The starting design is an antibody Fv that sits on a patch of helices and loops on Survivin. Its structures and binding effects, and those of every variant here, are computed predictions with no experimental measurements behind them.

Survivin sequence: MSDMRARIKEALEEFDMHFFNDRLETFKDWPFQENCECTPEKLAAAGFVYCGTENEPDLVKCYVCLKELDGWEPEDDPWKEHVGHSGACPFLKYENIMGITLKEFCELEKARMMNHCMKGIKHSKAEWSEKRDEIQEKIFGKQKQ

Starting design: VH: QVQLKESGPGLVAPSQSLSITCTVSGFSHDMYLDNWVRQPPGKGLEWLGMIYNDGTIDYNSALKSRLSISKDNSKSQVFLKMNSLHTDDTARYYCARGPTRYMEYWGQGTTLTVSS VL: DIQMTQSPASLSASVGETVTITCRASGNINKYLAWYQQKQGKSPQLLVYYASELADGVPSRFSGSGSGTQYSLKINSLQPEDFGSYYCQHDKNTPLTFGGGTKLEIK

Backbone model:
Amino acid sequence: MSDMRARIKEALEEFDMHFFNDRLETFKDWPFQENCECTPEKLAAAGFVYCGTENEPDLVKCYVCLKELDGWEPEDDPWKEHVGHSGACPFLKYENIMGITLKEFCELEKARMMNHCMKGIKHSKAEWSEKRDEIQEKIFGKQKQ
Amino acid sequence: QVQLKESGPGLVAPSQSLSITCTVSGFSHDMYLDNWVRQPPGKGLEWLGMIYNDGTIDYNSALKSRLSISKDNSKSQVFLKMNSLHTDDTARYYCARGPTRYMEYWGQGTTLTVSS
Amino acid sequence: DIQMTQSPASLSASVGETVTITCRASGNINKYLAWYQQKQGKSPQLLVYYASELADGVPSRFSGSGSGTQYSLKINSLQPEDFGSYYCQHDKNTPLTFGGGTKLEIK
Repeated sequence: MSDMRARIKEALEEFDMHFFNDRLETFKDWPFQENCECTPEKLAAAGFVYCGTENEPDLVKCYVCLKELDGWEPEDDPWKEHVGHSGACPFLKYENIMGITLKEFCELEKARMMNHCMKGIKHSKAEWSEKRDEIQEKIFGKQKQ
Repeated sequence: QVQLKESGPGLVAPSQSLSITCTVSGFSHDMYLDNWVRQPPGKGLEWLGMIYNDGTIDYNSALKSRLSISKDNSKSQVFLKMNSLHTDDTARYYCARGPTRYMEYWGQGTTLTVSS
Repeated sequence: DIQMTQSPASLSASVGETVTITCRASGNINKYLAWYQQKQGKSPQLLVYYASELADGVPSRFSGSGSGTQYSLKINSLQPEDFGSYYCQHDKNTPLTFGGGTKLEIK
């Protein structure tokens, strides 16, 4: 329903993240700009996009495997951290995405879309569980009075 | 179907070298991180090192001078070598594998005894 | 290097009780923490990763929690098969380190 449409729209809006410059542009509010190994350029090259908020100012996400990483320290190497926390990510097979074949690109995009679909399925299951709990509270909570 | 199996010498004299082989099977790809962990009798777990898919290696800081980790992808094998053995190196040695730095799959372990 | 301090070192409890095991890291590990169970004479098995995510096949009576430097593993309604040793391990960066372990014995 509306949730499925939102999940698909999110996945389609993130398609541009296949391109390095689009990933790099997400890092305008990245907290480590100087004297660090975890630079926006290296983060983008490692497949990350910035997802930071006031509460989580160094949050990033791989646009393919959707793994979220935080707790960055200045000496952290983005590629090494991507491997260390999500080593099965298909993005990690390709050091130079501009040099891959069309078949390889299609395999990467298939994996990206599959990951978005699986995230959407997990989210839908959680929403159904919450709705069930709300209905149960309304029924049994009213009986207390 | 997935398996990791360690094989090693069992008994070794002090000052000699240890070589243990981890044979890996049943995995559909090789994008994993491989770890070595040991456990002395009646004690806890101690991480020894890790080899990344690209061949990069991280070692336990205290043991780094005595350790060497390598792999042979054509044989699906990971190797641990430790030099200058002491009786304190007596332990069960495990290989362990995961898609990330935590260890999802473990071998059964092989026991090394360092004794004259 | 980050050190893990695990407590208690040993714990006795009855079947049906709820137990909690804790780990403290010497620095912020940002939920990069795993829990392992090791039954007598067996290899360790992954229970929890990323502080609170259950590994496949792990019963829901196990739960992990925590953030920053403080983490816990909770076992609700203890079963006979739950006795053994439990280890935390941070996986934020290398070197990876384990807690000292908790031996869980059934009264």

Numbering is sequential along each chain. Antibody residues are marked VH or VL, and unmarked residues are Survivin's.

In CDR-H3, VH R101 forms a salt bridge with E81, VH T100 rests against H85 and S86, and VH P99 makes a backbone hydrogen bond with G87. VH M31 lies against A88, L92 and K93, and VH L33 against V83 and G84. VH Y52 covers K80 and V83, while VH D58 pairs with K80. The light chain meets L69 to E73 and H85 through VL N30, VL Y32 and VL K92.

## Candidate 1: VL Y32M

VL Y32M is predicted to weaken binding relative to the starting design, the first parent sequence. The tyrosine packs against L69 and H85 and hydrogen-bonds to the D70 backbone. Methionine cannot be placed reliably, but losing both ring and hydroxyl is a plausible cause.

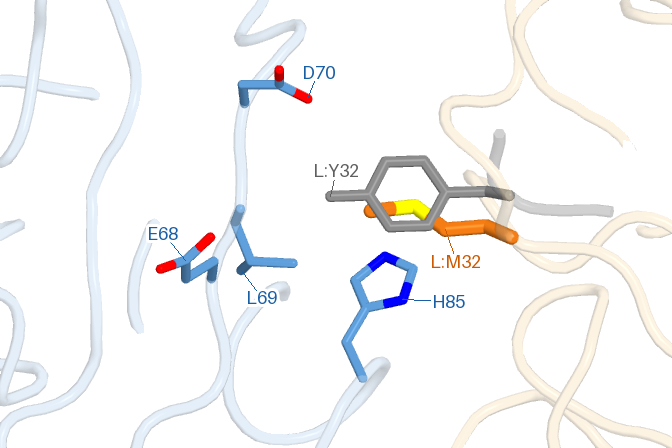
VL Y32M, with the old side chain gray, the new one orange, and Survivin's E68, L69, D70 and H85 blue. These views use one predicted model apiece and draw its polar contacts as dashes; the text counts only contacts that most of the models share.

## Candidate 2: VH R101K

With VH R101K, the design is predicted to bind much more weakly. Besides pairing with E81, arginine hydrogen-bonds to H85 and meets G84 through packing and a backbone hydrogen bond. Lysine's position is uncertain. Since it keeps the charge, the result suggests that arginine's flat guanidinium group, with its several hydrogen-bond donors, matters too.

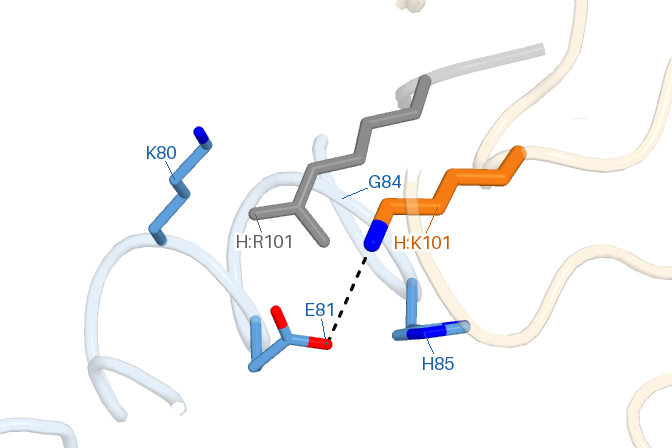
VH R101K beside Survivin's K80, E81, G84 and H85.

## Candidate 3: VH L33D, D58E and T100R

Together, VH L33D, VH D58E and VH T100R are predicted to be very harmful. No dependable arrangement emerges. Aspartate may be too polar for leucine's place against V83 and G84, the longer glutamate may misalign the K80 salt bridge, and arginine may crowd H85 and S86. Their effects cannot be separated.

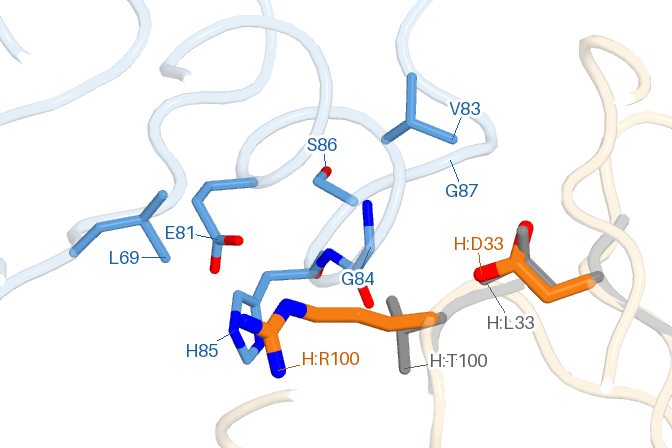
VH T100R and VH L33D laid onto the parent's pose, near Survivin's V83, G84, H85 and S86.

## Candidate 4: VH L33W and R101M, VL Y32M

Combining VH L33W, VH R101M and VL Y32M is predicted to weaken binding sharply. The new contacts are unresolved, but methionine can reproduce neither arginine's salt bridge to E81 nor tyrosine's hydroxyl bond to D70. Tryptophan may also be too bulky beside V83 and G84. The loss exceeds that of VL Y32M alone, which implicates one or both VH edits.

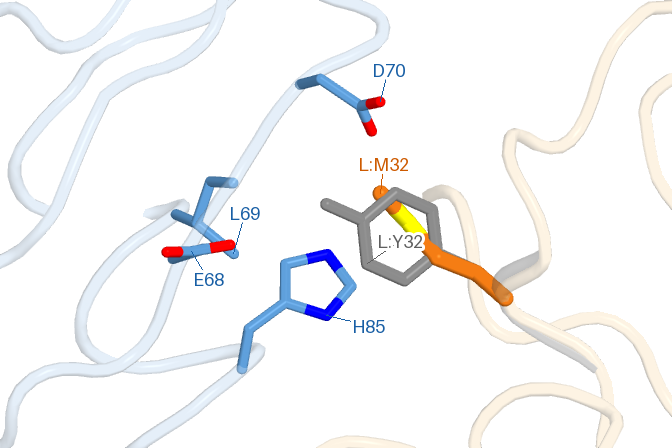
VL Y32M laid onto the parent's pose, with Survivin's E68, L69, D70 and H85.

## Candidate 5: VH T100Y

VH T100Y is predicted to be harmful. The compact threonine fits against H85 and S86, where a large ring may lack room. This is tentative, as the model does not settle on a position for tyrosine.

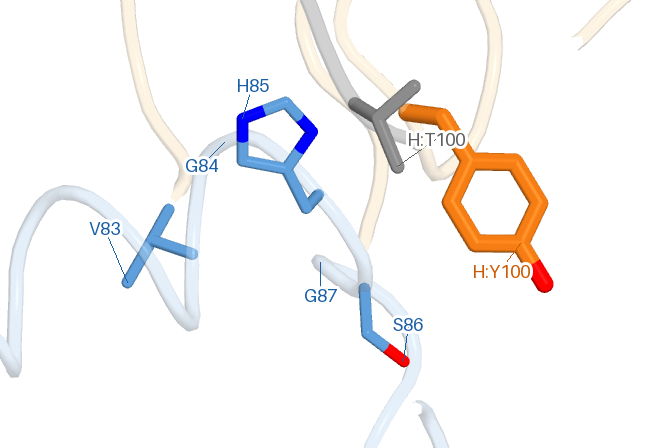
VH T100Y alongside Survivin's V83 to G87.

## Candidate 6: VH Y52S, VL Y32L and K92H

The candidate carrying VH Y52S, VL Y32L and VL K92H is predicted to bind far more weakly. It gives up the ring against K80 and V83, the ring against L69 and H85, and the lysine paired with E73. How it docks is unclear. Smaller side chains and a mostly neutral histidine could each contribute.

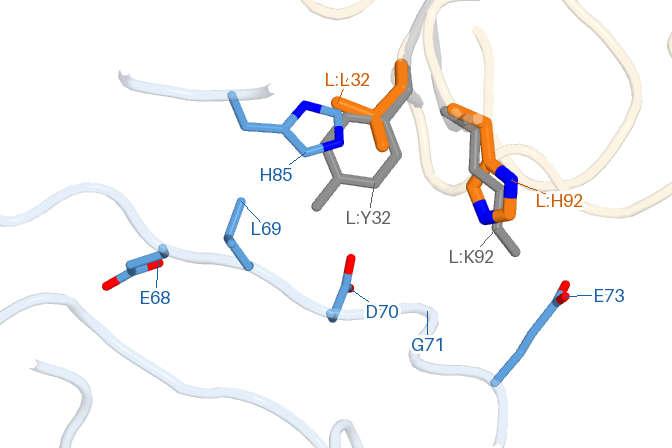
VL Y32L and VL K92H laid onto the parent's pose, near Survivin's L69, D70, G71, E73 and H85.

## Candidate 7: VH M31R

VH M31R is predicted to strengthen binding, and it enters the parent sequence. Methionine packs against A88, L92 and K93. Arginine keeps the K93 contact and hydrogen-bonds to the G87 backbone. Its long stem and polar tip appear to suit a site offering both packing and exposed backbone, despite the positive charge on K93.

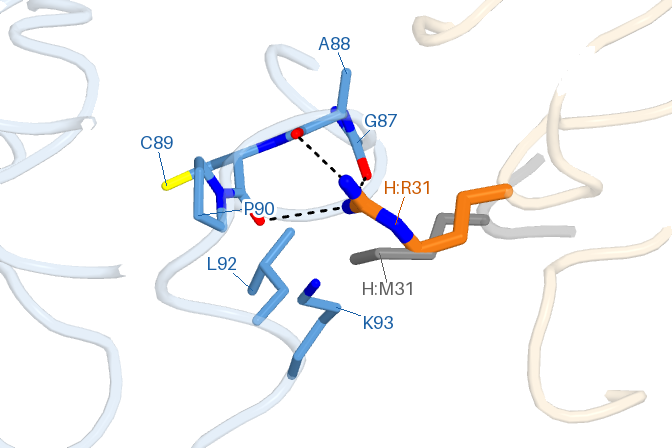
VH M31R with Survivin's G87, A88, L92 and K93.

## Candidate 8: VL K92S

On the new parent sequence, VL K92S is predicted to be very harmful. Lysine forms a salt bridge with E73 and hydrogen-bonds to the G71 backbone, while its own backbone bonds to H85. Serine has no trustworthy placement, but is uncharged and probably too short to reach G71.

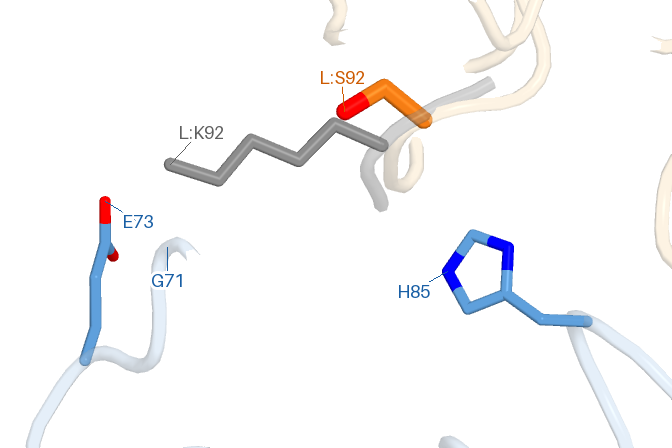
VL K92S near Survivin's G71, E73 and H85.

## Candidate 9: VH Y52R

VH Y52R is predicted to weaken binding greatly. In the parent sequence, the tyrosine lies against K80. Arginine's contacts cannot be assigned, though replacing an aromatic ring with a positive charge near that lysine could cost packing and add repulsion.

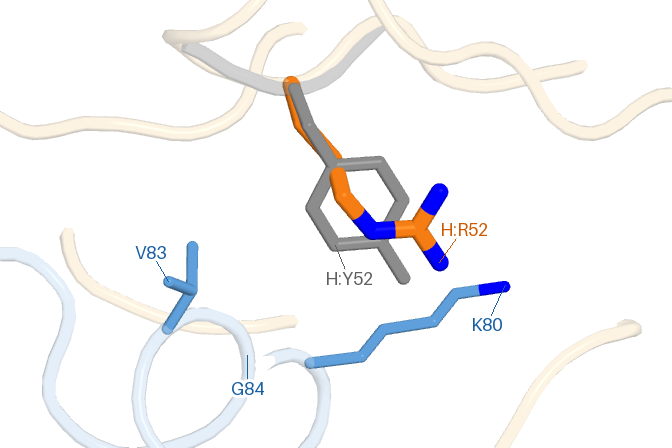
VH Y52R laid onto the parent's pose, beside Survivin's K80, V83 and G84.

## Candidate 10: VH R31T, L33T and Y52F

With VH R31T, VH L33T and VH Y52F, the design is predicted to bind much more weakly. These edits remove the arginine bonded to G87, a leucine that now only grazes V83 and G84, and the hydroxyl of the ring beside K80. The resulting geometry is uncertain. Threonine probably lacks the reach to G87, but no single edit can be blamed.

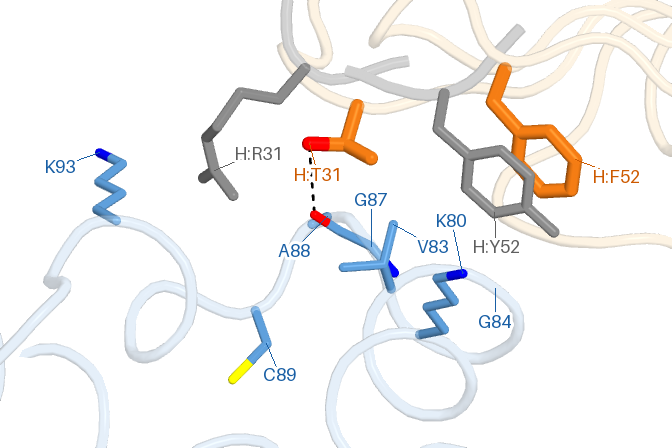
VH R31T and VH Y52F with Survivin's K80, V83, G87 and K93.

## Candidate 11: VH P99D, VL D91E and N93F

VH P99D, VL D91E and VL N93F are jointly predicted to be harmful. VH D99 keeps the backbone bond to G87 and adds packing against A88. VL E91 only brushes H85, as the aspartate does, and VL F93 loses asparagine's faint contact with E73. These small changes do not explain the loss.

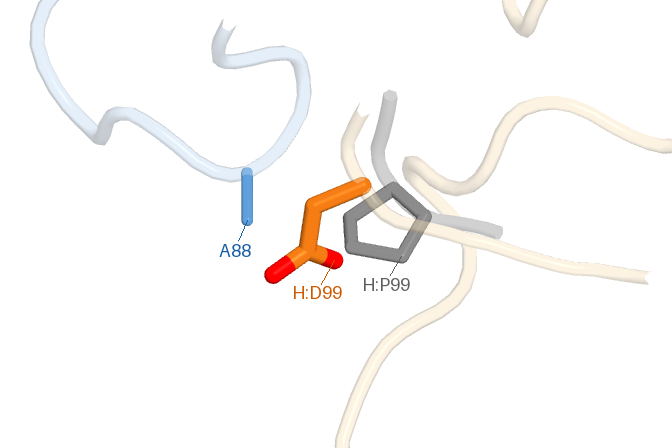
VH P99D next to Survivin's A88.

## Candidate 12: VH T56Y and T100S, VL N30L

The combination of VH T56Y, VH T100S and VL N30L is predicted to weaken binding severely. In the parent sequence, VH T100 packs against G84, H85 and S86, VL N30 skims D70 and G71, and VH T56 makes no lasting contact. Losing the methyl group of VH T100 might loosen packing, but without a reliable structure the cause stays open.

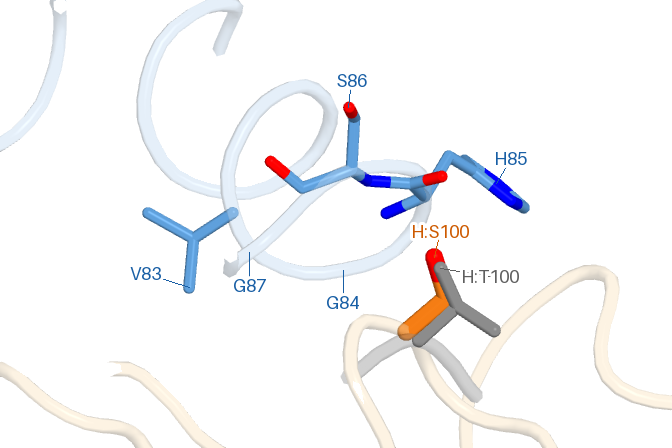
VH T100S alongside Survivin's V83 to G87.

## Candidate 13: VH N53L

VH N53L is predicted to be very harmful. The asparagine has no consistent contact with Survivin and the variant cannot be positioned with confidence, so contacts offer no explanation. The polar side chain may help hold CDR-H2 in shape.

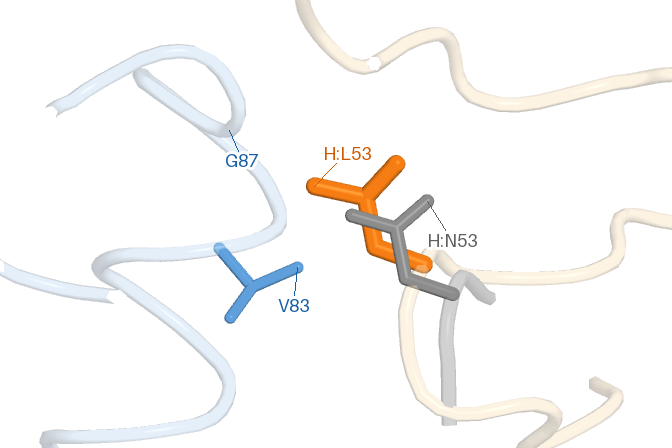
VH N53L with Survivin's V83 and G87.

## Candidate 14: VH G55R, T56H and P99E

With VH G55R, VH T56H and VH P99E, the design is predicted to bind far more tightly, and all three edits join the parent sequence. Neither VH G55 nor VH T56 touches Survivin steadily, whereas VH R55 forms a salt bridge with E95 and VH H56 brushes W79, K80 and V83. VH E99 retains the backbone bond to G87 and packs against A88.

Other contacts shift too. VH Y52 leaves K80 to pack against G87 and hydrogen-bond to its backbone, VH R101 gains a bond to the K80 backbone, and VL K92 loses its backbone bond to H85. The new charge pair is a plausible contributor, though no edit is isolated. Packing against A88 also appears in candidate 11, so it does not guarantee a gain.

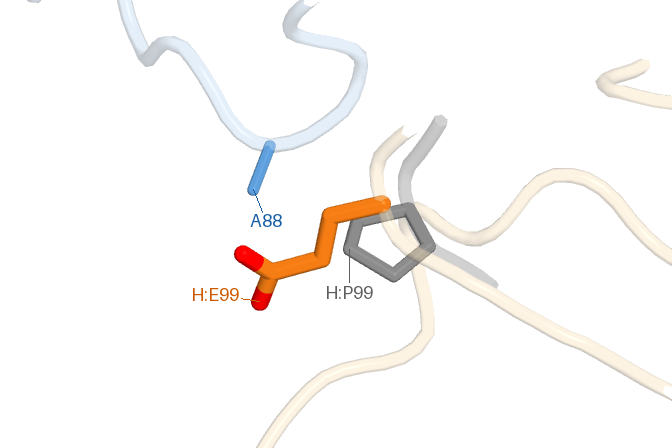
VH P99E next to Survivin's A88.

## Candidate 15: VH R31M, H56S and T100G

VH R31M, VH H56S and VH T100G together are predicted to weaken binding, so the parent sequence stands. Methionine packs against L92 and K93 and removes the like charge near K93, but forfeits arginine's hydrogen bond, now made to the A88 backbone. Serine loses histidine's light contacts, and glycine only grazes G84 and H85, where threonine packs against H85.

Elsewhere, VH R55 loses its salt bridge to E95, VH Y52 returns from G87 to K80, and VL E53 gains a salt bridge with K122. The combined losses seem to outweigh the gains.

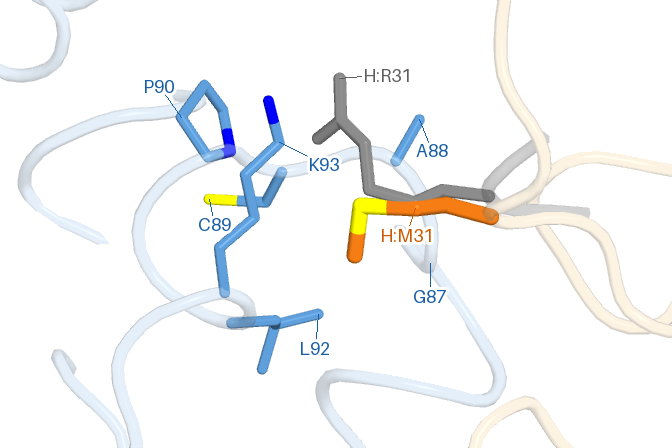
VH R31M with Survivin's G87, A88, L92 and K93.

## What the predictions favor

The best design is candidate 14, carrying VH M31R, VH G55R, VH T56H and VH P99E. It is predicted to bind far more tightly than the starting design, and its interface is modelled with confidence.

Final design: VH: QVQLKESGPGLVAPSQSLSITCTVSGFSHDRYLDNWVRQPPGKGLEWLGMIYNDRHIDYNSALKSRLSISKDNSKSQVFLKMNSLHTDDTARYYCARGETRYMEYWGQGTTLTVSS VL: DIQMTQSPASLSASVGETVTITCRASGNINKYLAWYQQKQGKSPQLLVYYASELADGVPSRFSGSGSGTQYSLKINSLQPEDFGSYYCQHDKNTPLTFGGGTKLEIK

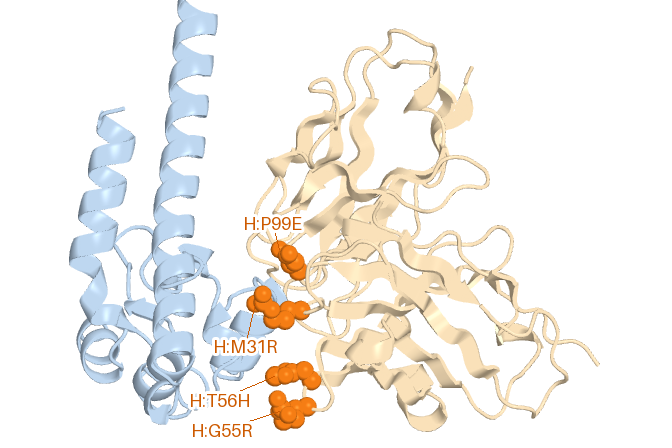
The whole final complex, with Survivin pale blue, the Fv pale orange and side chains that differ from the start as orange spheres.

At the core, the predictions favor arginine at VH 101 for E81, G84 and H85, lysine at VL 92 for G71 and E73, and tyrosines at VL 32 and VH 52 for packing and hydrogen bonds to Survivin's backbone. A compact threonine suits VH 100. VH L33 against G84 and VH D58 paired with K80 also persist, though neither is edited alone.

Around that core, they favor arginine at VH 31, reaching the backbone of the G87 and A88 loop. They also favor VH R55, VH H56 and VH E99 as a set, which extends the interface to E95.

They disfavor swapping VH R101 even for lysine, replacing VL K92 with a short neutral residue, giving up either tyrosine, or putting a large ring at VH 100. They also argue against leucine at VH 53, even though the asparagine there makes no steady contact with Survivin.